# A helical minibinder against Gokushovirinae VP4

The starting design was a 76-residue minibinder that laid its first and third helices against DNA binding protein VP4, from Gokushovirinae environmental samples.

Target sequence: MKLQILATMDSAAGAYMRPFFVPSIGVGIRSFADEVNRPSAENVLYQHPEHFSLFHLGSWNDEDGRFDLLKVPVILSQAVSLRMEVPNATVAPQGRQQGPEL

Starting binder: GLSDRDYRRIAYNFFVRLQSSLKRRKAAGASRAELRAFIDDFRDRYRAAMERRYGASAELDELIELVYEAQRELYQ

Predicted structure:
């Protein structure tokens, strides 16, 4: 089986994050999109999507252990293009202690 | 053959131009099938333009197919 090798490029750091293996490009792009749209203060892809893009590095064959690397990394997606807008926010996040002060 | 810079530019420009056009078409209410057909047509036109600029080659064909298939999977 050939696994695809992907990595996220952090343009603010000027470096690729640790590469990872996926069974297909589509799986990788969907996982990236899901992370980009996961709200969390510690999720840098959600907080700063302008810094992150997903790249394809090549493939790896588990039958012979051989890499087949691309000539250069090739862009697959940008986090800013995957960010979903929320057209109807029902409630803005409120602190748990934001009850009426009486 | 393609320099590393041209290889990166061809892939990047494919992605950026396709995303710009898809955004406009989604905003105009294009269906999933219409978007898929547009991606197929865009790949063919983009390949022809790149062949005119850089010359036809297996390396160019493989790159265009790689970037096309990555985007096509999102609209299956």
């Amino acid at each position: 089986m050939k696994l695809q090798i992907l990595a996220t490029m952090d343009s603010a750091a000027g470096a690729y994050m640790r590469p990872f293996f996926v069974p297909s490009i589509g799986v990788g792009i969907r996982s990236f999109a899901d992370e980009v749209n996961r709200p969390s203060a510690e999720n840098v892809l959600y907080q700063h999507p302008e810094h992150f893009s997903l790249f394809h590095l090549g493939s790896w064959n588990d039958e012979d252990g051989r890499f087949d690397l691309l000539k250069v990394p090739v862009i697959l997606s940008q986090a800013v293009s995957l960010r979903m807008e929320v057209p109807n926010a029902t409630v803005a996040p409120q602190g748990r202690q934001q009850g009426p002060e009486l | 053959g393609l320099s590393d810079r041209d290889y990166r530019r061809i892939a990047y420009n494919f992605f950026v131009r396709l995303q710009s056009s898809l955004k406009r078409r989604k905003a105009a209410g294009a269906s999933r099938a219409e978007l898929r057909a547009f991606i197929d047509d865009f790949r063919d036109r983009y390949r022809a333009a790149m062949e005119r600029r850089y010359g036809a080659s297996a390396e160019l064909d493989e790159l265009i197919e790689l970037v096309y298939e990555a985007q096509r999977e999102l609209y299956q």

Helix 1 followed a target loop and strand from Lys71 to Gln78, with binder Asp4 and Tyr7 at the loop end and Phe15 at the other. Helix 3 ran alongside, reaching the target's helical Gly26 and Ile29. Nothing was assayed, and every structure and effect on binding here is a model's prediction. Each step mutated the incumbent, the best binder up to that point.

## The strand and its adjoining loop

Step 1 combined Phe15Asn and Glu59Asp, and due to these mutations the predicted interaction was undermined. The binder's Phe15 had covered target Ile75, Leu76, Ser77 and Gln78, which the small, polar asparagine only grazed. Shortening Glu59 also removed its salt bridge to target Lys71. Either loss could have been responsible, and a new contact between binder Gln19 and target Ser81 did not compensate.

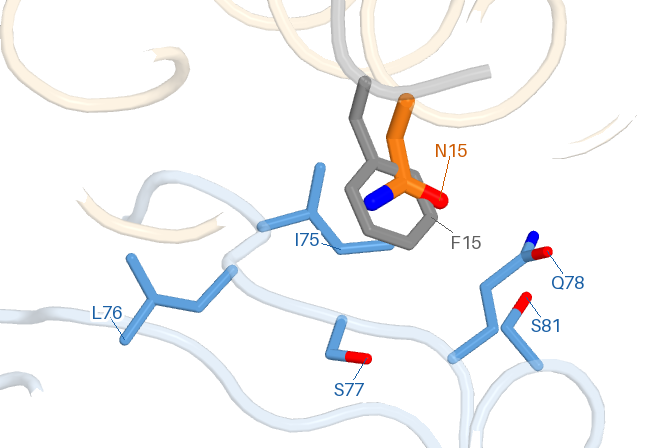
Phe15Asn beside target Ile75 to Gln78 and Ser81, with the old side chain gray, the new one orange and target residues blue. Throughout, dashed lines are the polar contacts of just the one model drawn; a bond that most other predictions lack is treated as absent in the text.

In step 2, it seemed from the model that the Asp4Ala, Leu66Phe variant bound less strongly than the incumbent. Alanine gave up the salt bridge to target Lys71 and most of the packing on Val72. Phe66 kept target Val74 but exchanged Leu70 for His56. A rigid ring may fit this site awkwardly, though the two mutations could not be separated.

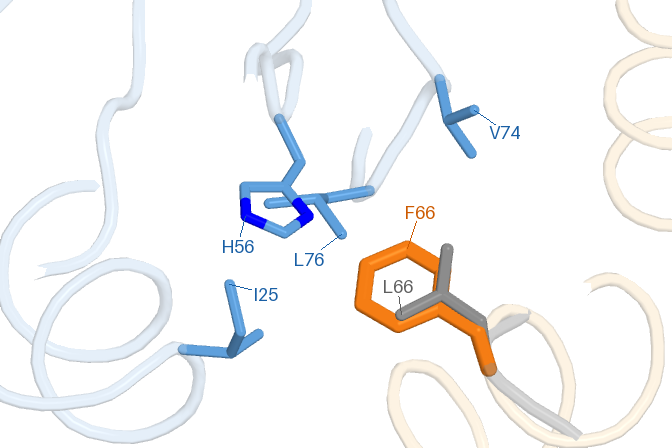
Leu66Phe near target His56, Val74 and Leu76, with the old binder laid onto the new pose.

Step 3 compared Tyr7Leu with the incumbent, and its predicted binding was judged equivalent. Leucine held on to target Lys71 and Val72 but did not reach Val74. The pose shifted, bringing binder Leu63 onto target Val72 and costing hydrogen bonds to the backbone of target Lys71 and Gly26. Gains and losses apparently cancelled, and the mutation was not kept.

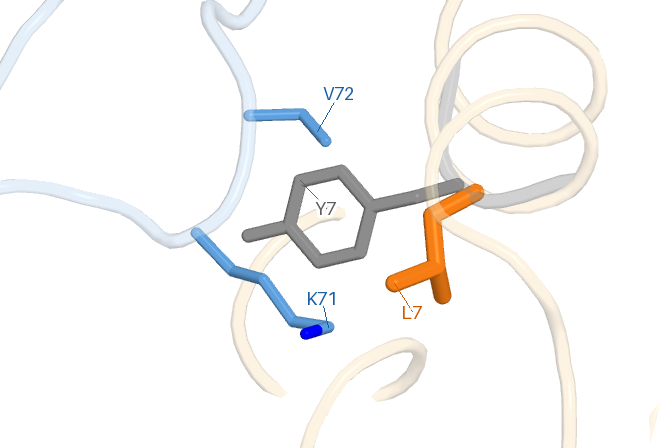
Tyr7Leu beside target Lys71 and Val72, with the old binder laid onto the new pose.

Step 4 introduced Ser21Glu and Leu66Ile, and the modelled interaction gained strength over the incumbent. Ile66 added target His56 to the Leu70 and Val74 contacts that leucine had made, while position 21 had no steady contact before or after. A better fit for the branched side chain is plausible, although an indirect contribution from Glu21 cannot be excluded. The gain came despite losing the binder's Glu59 salt bridge and its hydrogen bonds from Leu2 and Glu73. Both mutations were carried forward.

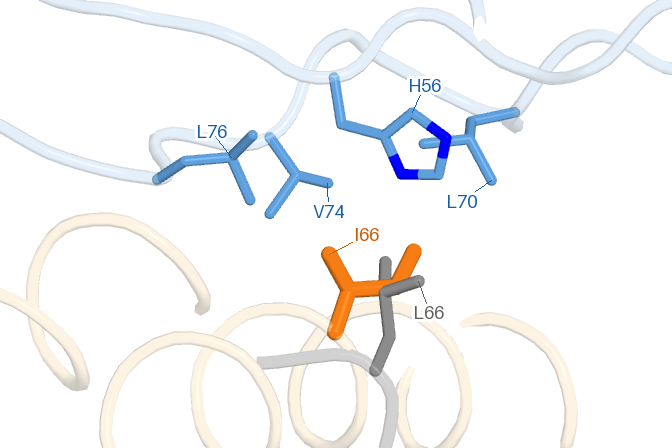
Leu66Ile among target His56, Leu70, Val74 and Leu76.

## Polar and nonpolar contacts along the strand

Step 5 was Gln71Leu, which ranked lower for predicted binding when benchmarked against the incumbent. The binder's glutamine had hydrogen-bonded to the backbone of target Leu76. Leucine cannot do that, and it found no steady packing instead. An exposed strand backbone offers polar groups even at a hydrophobic residue, which probably explains the preference for an amide here.

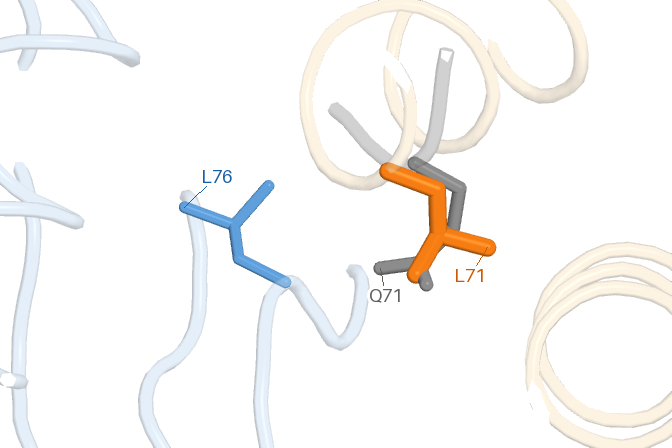
Gln71Leu beside target Leu76.

Step 6 paired Tyr12His with Glu73Arg, which on this prediction would make binding far weaker. The binder's Tyr12 had rested on target Ile75, and its Glu73 formed a salt bridge with target Arg30 in the incumbent. Neither replacement made a steady contact. Histidine offers less nonpolar surface, and arginine puts like charges near each other, so both were reasonable suspects.

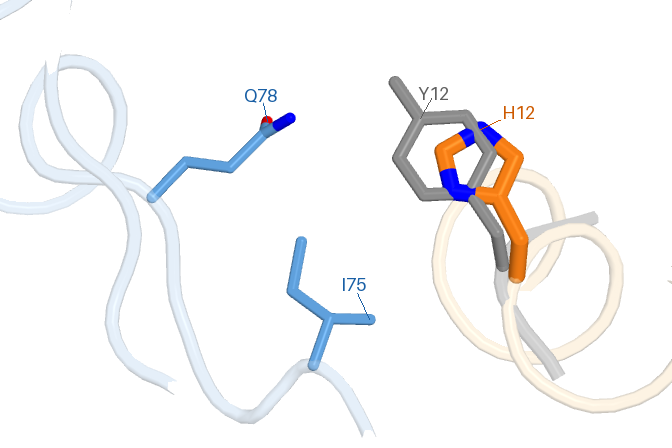
Tyr12His near target Ile75 and Gln78.

Due to Arg8Leu and Phe15Ile in step 7, the computed interaction was weakened. Leu8 still lay on target Val72, as arginine had, but Ile15 reached only Ile75 and Leu76, leaving Ser77 and Gln78. The pose moved, and binder Tyr12 and Ile66 came off target Ile75 and Val74 respectively. This hinted that position 15 needed a ring's reach as well as hydrophobicity, with Leu8's share unresolved.

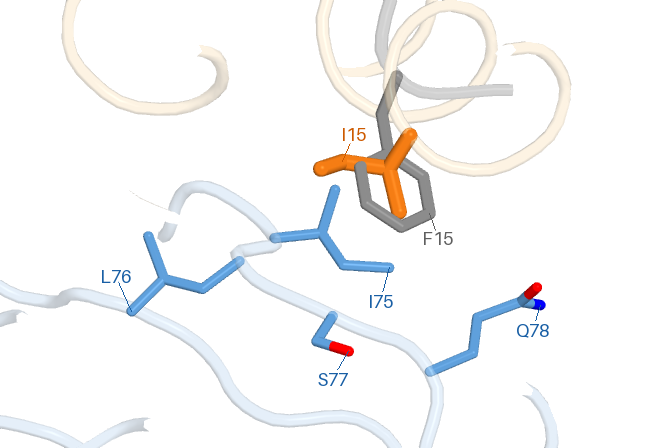
Phe15Ile against target Ile75, Leu76, Ser77 and Gln78.

The Ile66Glu variant of step 8 appeared, in the prediction, to bind less strongly than the incumbent. Glutamate hydrogen-bonded to target His56 and still touched Leu70, but lost Val74. The new bond probably could not repay both the lost packing and the cost of drawing a charge out of water into a largely nonpolar site.

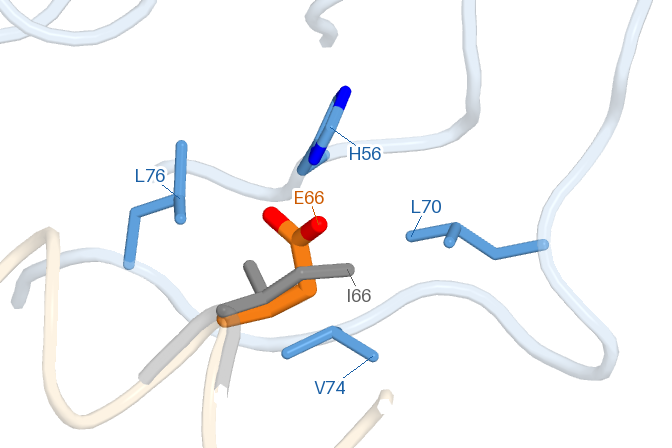
Ile66Glu among target His56, Leu70, Val74 and Leu76.

## Around target Val72 and Val74

Step 9 set Asp4Val against the incumbent, and predicted binding was judged about equal. Valine lost the salt bridge to target Lys71 and only brushed Val72, while helix 3 picked up packing on target Leu70, Leu76 and Leu82. The bridge therefore looked dispensable, which pointed tentatively to Phe66 as the problem in step 2. Asp4 stayed.

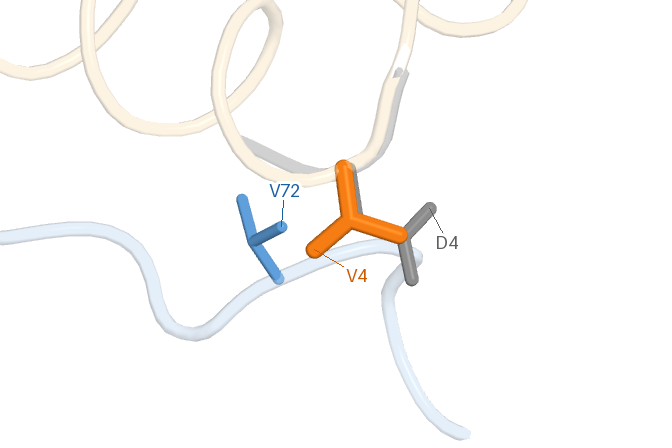
Asp4Val beside target Val72, with the old binder laid onto the new pose.

With Val67Ile in step 10, the modelled interaction kept the strength of the incumbent. The binder's valine had sat just at the edge of target Val74 and Ile75, and the extra carbon brought it properly against Val74. That contact brought no clear benefit, so valine was retained.

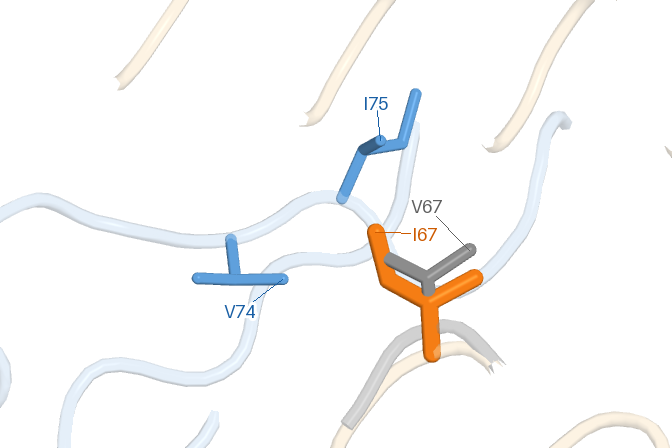
Val67Ile next to target Val74 and Ile75.

Benchmarked against the incumbent, the Asp4Leu, Tyr7Asn variant of step 11 ranked far lower for predicted binding. Leu4 replaced the salt bridge with packing on target Lys71 and Val72, whereas Asn7 lost the tyrosine's hold on those same residues. Since position 4 had tolerated valine, stripping nonpolar surface from position 7 was the likelier cause, though it was not tested alone.

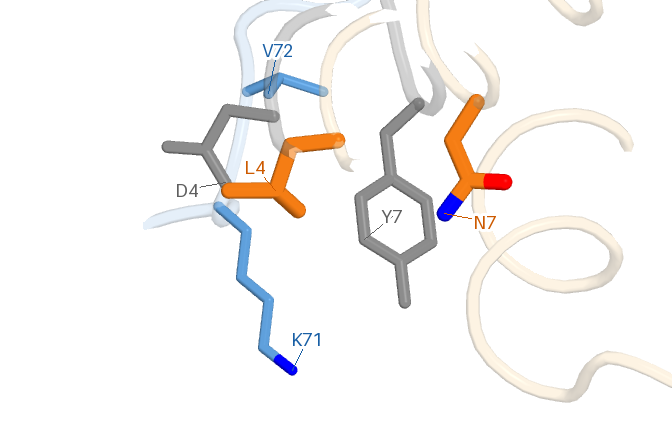
Asp4Leu and Tyr7Asn beside target Lys71 and Val72.

Step 12 made Phe15Asp and Ile66Val, and the prediction was for much weaker binding. Asp15 traded the ring's broad coverage of the strand for a hydrogen bond to target Gln78. The shorter Val66 kept target His56 but lost Leu70 and Val74, and the pose shifted. Both helices had shed hydrophobic packing at once, which probably accounted for the size of the drop.

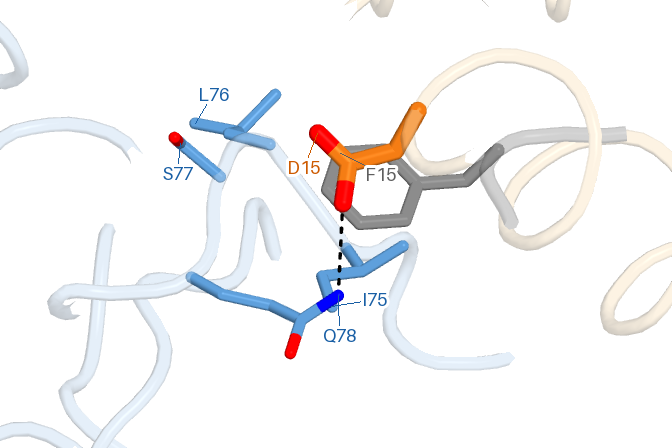
Phe15Asp against target Ile75, Leu76, Ser77 and Gln78.

## The far end of helix 3

Due to Arg8Leu and Ala70Leu in step 13, the predicted interaction was severely undermined. The model could not place this binder with confidence, so there were no new contacts to interpret. Previously, binder Arg8 had lain on target Val72, and binder Ala70 had lightly touched target Ile25, Ile29 and Leu76. Leu8 had been compatible with a defined pose in step 7, making crowding at position 70 a plausible but unproven explanation.

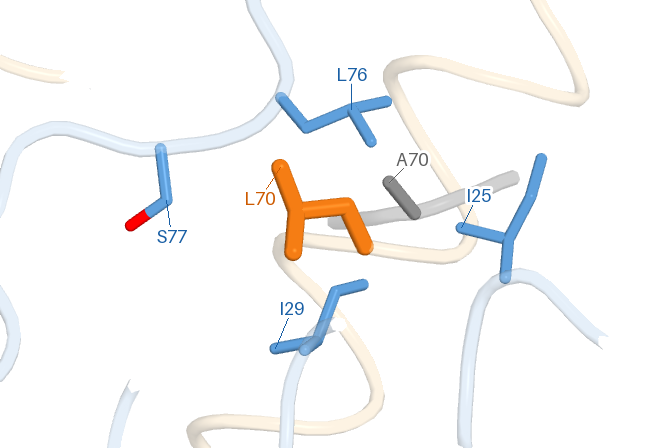
Ala70Leu near target Ile25, Ile29, Leu76 and Ser77.

In step 14, the model suggested that Val67Leu bound far less strongly than the incumbent. Leucine turned valine's glancing contact into packing on target Val74, much as isoleucine had done without penalty, so the contacts did not explain the result. Shape may have mattered, since valine and isoleucine branch next to the backbone and leucine carries its bulk farther out.

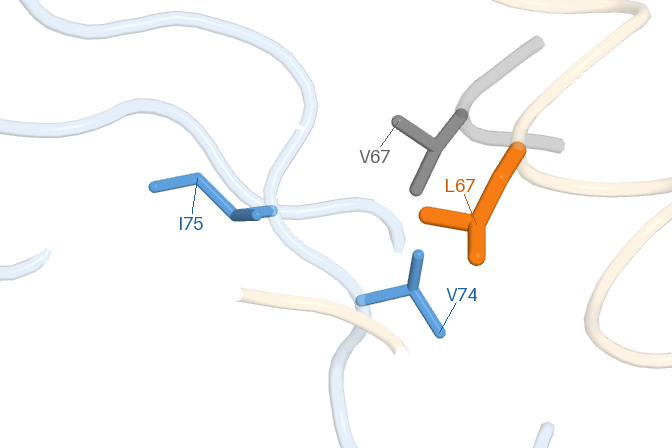
Val67Leu next to target Val74 and Ile75.

Step 15 weighed Glu73Asp against the incumbent, and its computed binding was judged equivalent. The shorter acid lost the salt bridge to target Arg30 with no evident cost. Losing that bridge was thus unlikely to explain step 6 by itself, leaving the charge reversal or His12 as candidates. Glu73 remained.

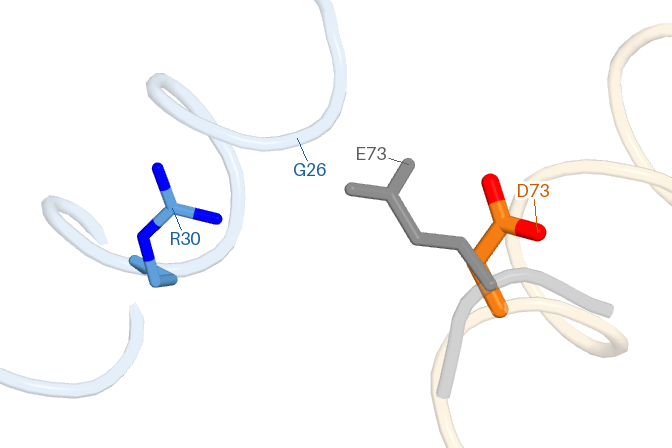
Glu73Asp near target Gly26 and Arg30.

With Leu74Phe in step 16, the predicted interaction lost a great deal of strength against the incumbent. The binder's leucine had only skimmed target Ile29, and phenylalanine packed on both Ile29 and Leu82. However, binder Ile66 came away from target His56 and Val74. Bulk at the end of the helix may have levered it off a more valuable site.

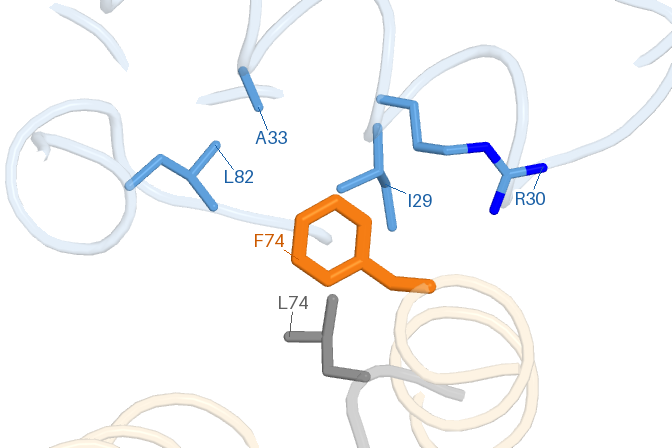
Leu74Phe near target Ile29, Arg30, Ala33 and Leu82.

## The binding face of helix 1

Benchmarked against the incumbent, Phe15Tyr in step 17 ranked higher for predicted binding. The ring kept its packing from target Ile75 to Gln78, and the tyrosine added hydrogen bonds to the Gln78 backbone and to Ser81. Binder Leu2 and Glu59 also regained their polar contacts with target Lys71. Unlike the asparagine and aspartate tried here, tyrosine supplied polarity without surrendering surface, the likely source of its advantage. This variant became the incumbent.

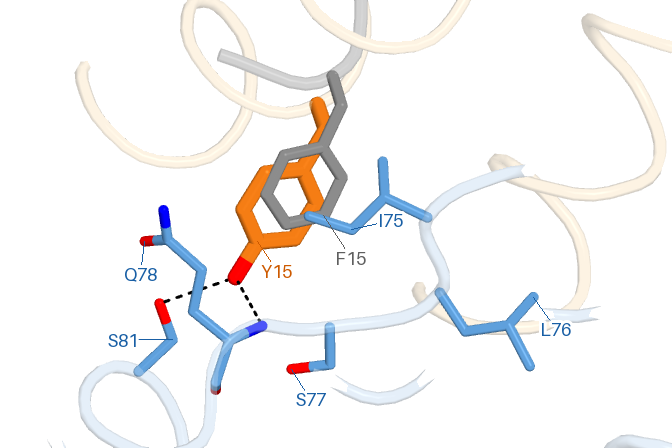
Phe15Tyr against target Ile75 to Gln78 and Ser81.

Step 18 returned to Tyr7Leu, which on this prediction would make binding stronger. Leucine again kept target Lys71 and Val72 and let go of Val74. Binder Tyr12 gained a hydrogen bond to target Gln78 and Glu62 settled against target Leu70, while the Leu2 and Glu59 polar contacts lapsed. The same mutation had been neutral in step 3, so its value apparently depended on the mutations accumulated since. It was kept.

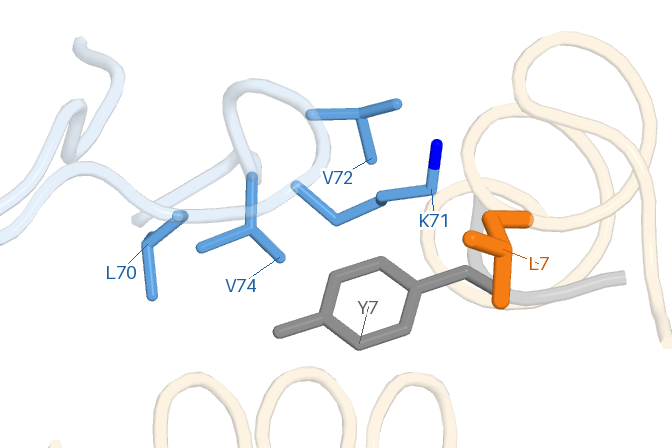
Tyr7Leu near target Leu70, Lys71, Val72 and Val74.

## The interface as a whole

The best design carried Tyr7Leu, Phe15Tyr, Ser21Glu and Leu66Ile. Its predicted binding was far better than that of the start, and its interface was modelled with confidence.

Final binder: GLSDRDLRRIAYNFYVRLQSELKRRKAAGASRAELRAFIDDFRDRYRAAMERRYGASAELDELIEIVYEAQRELYQ

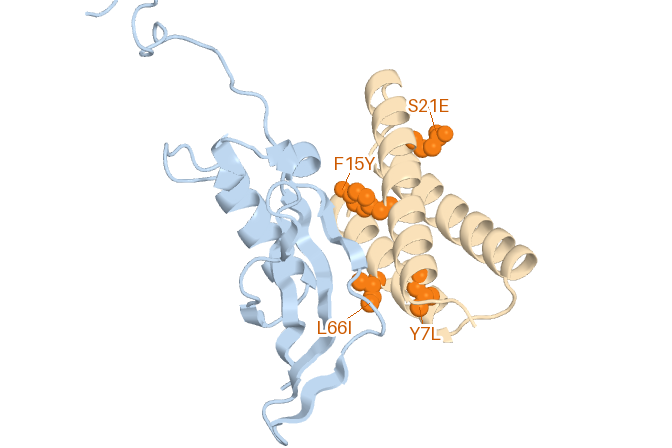
The final complex, with the target pale blue, the binder pale orange and side chains that differ from the start shown as orange spheres.

The predictions favored close nonpolar coverage of the target from Leu70 to Gln78, supplemented by hydrogen bonds. On helix 1, that meant an aromatic at binder position 15, preferably tyrosine, and a hydrophobic side chain at 7, preferably leucine in the final setting. Arg8 and Tyr12 stayed on target Val72 and Ile75, though neither was tested alone. On helix 3, the favored arrangement put Ile66 and Leu63 against target Leu70 and Val74, with binder Gln71 bonding to the Leu76 backbone and valine or isoleucine at 67.

The salt bridges from binder positions 4 and 73 could each be given up at little predicted cost. The predictions disfavored glutamate at 66, leucine at 67 or 71 and phenylalanine at 74. On the weaker evidence of paired mutations, they also argued against small polar residues at 7 or 15, added bulk at 70 and a positive charge facing target Arg30.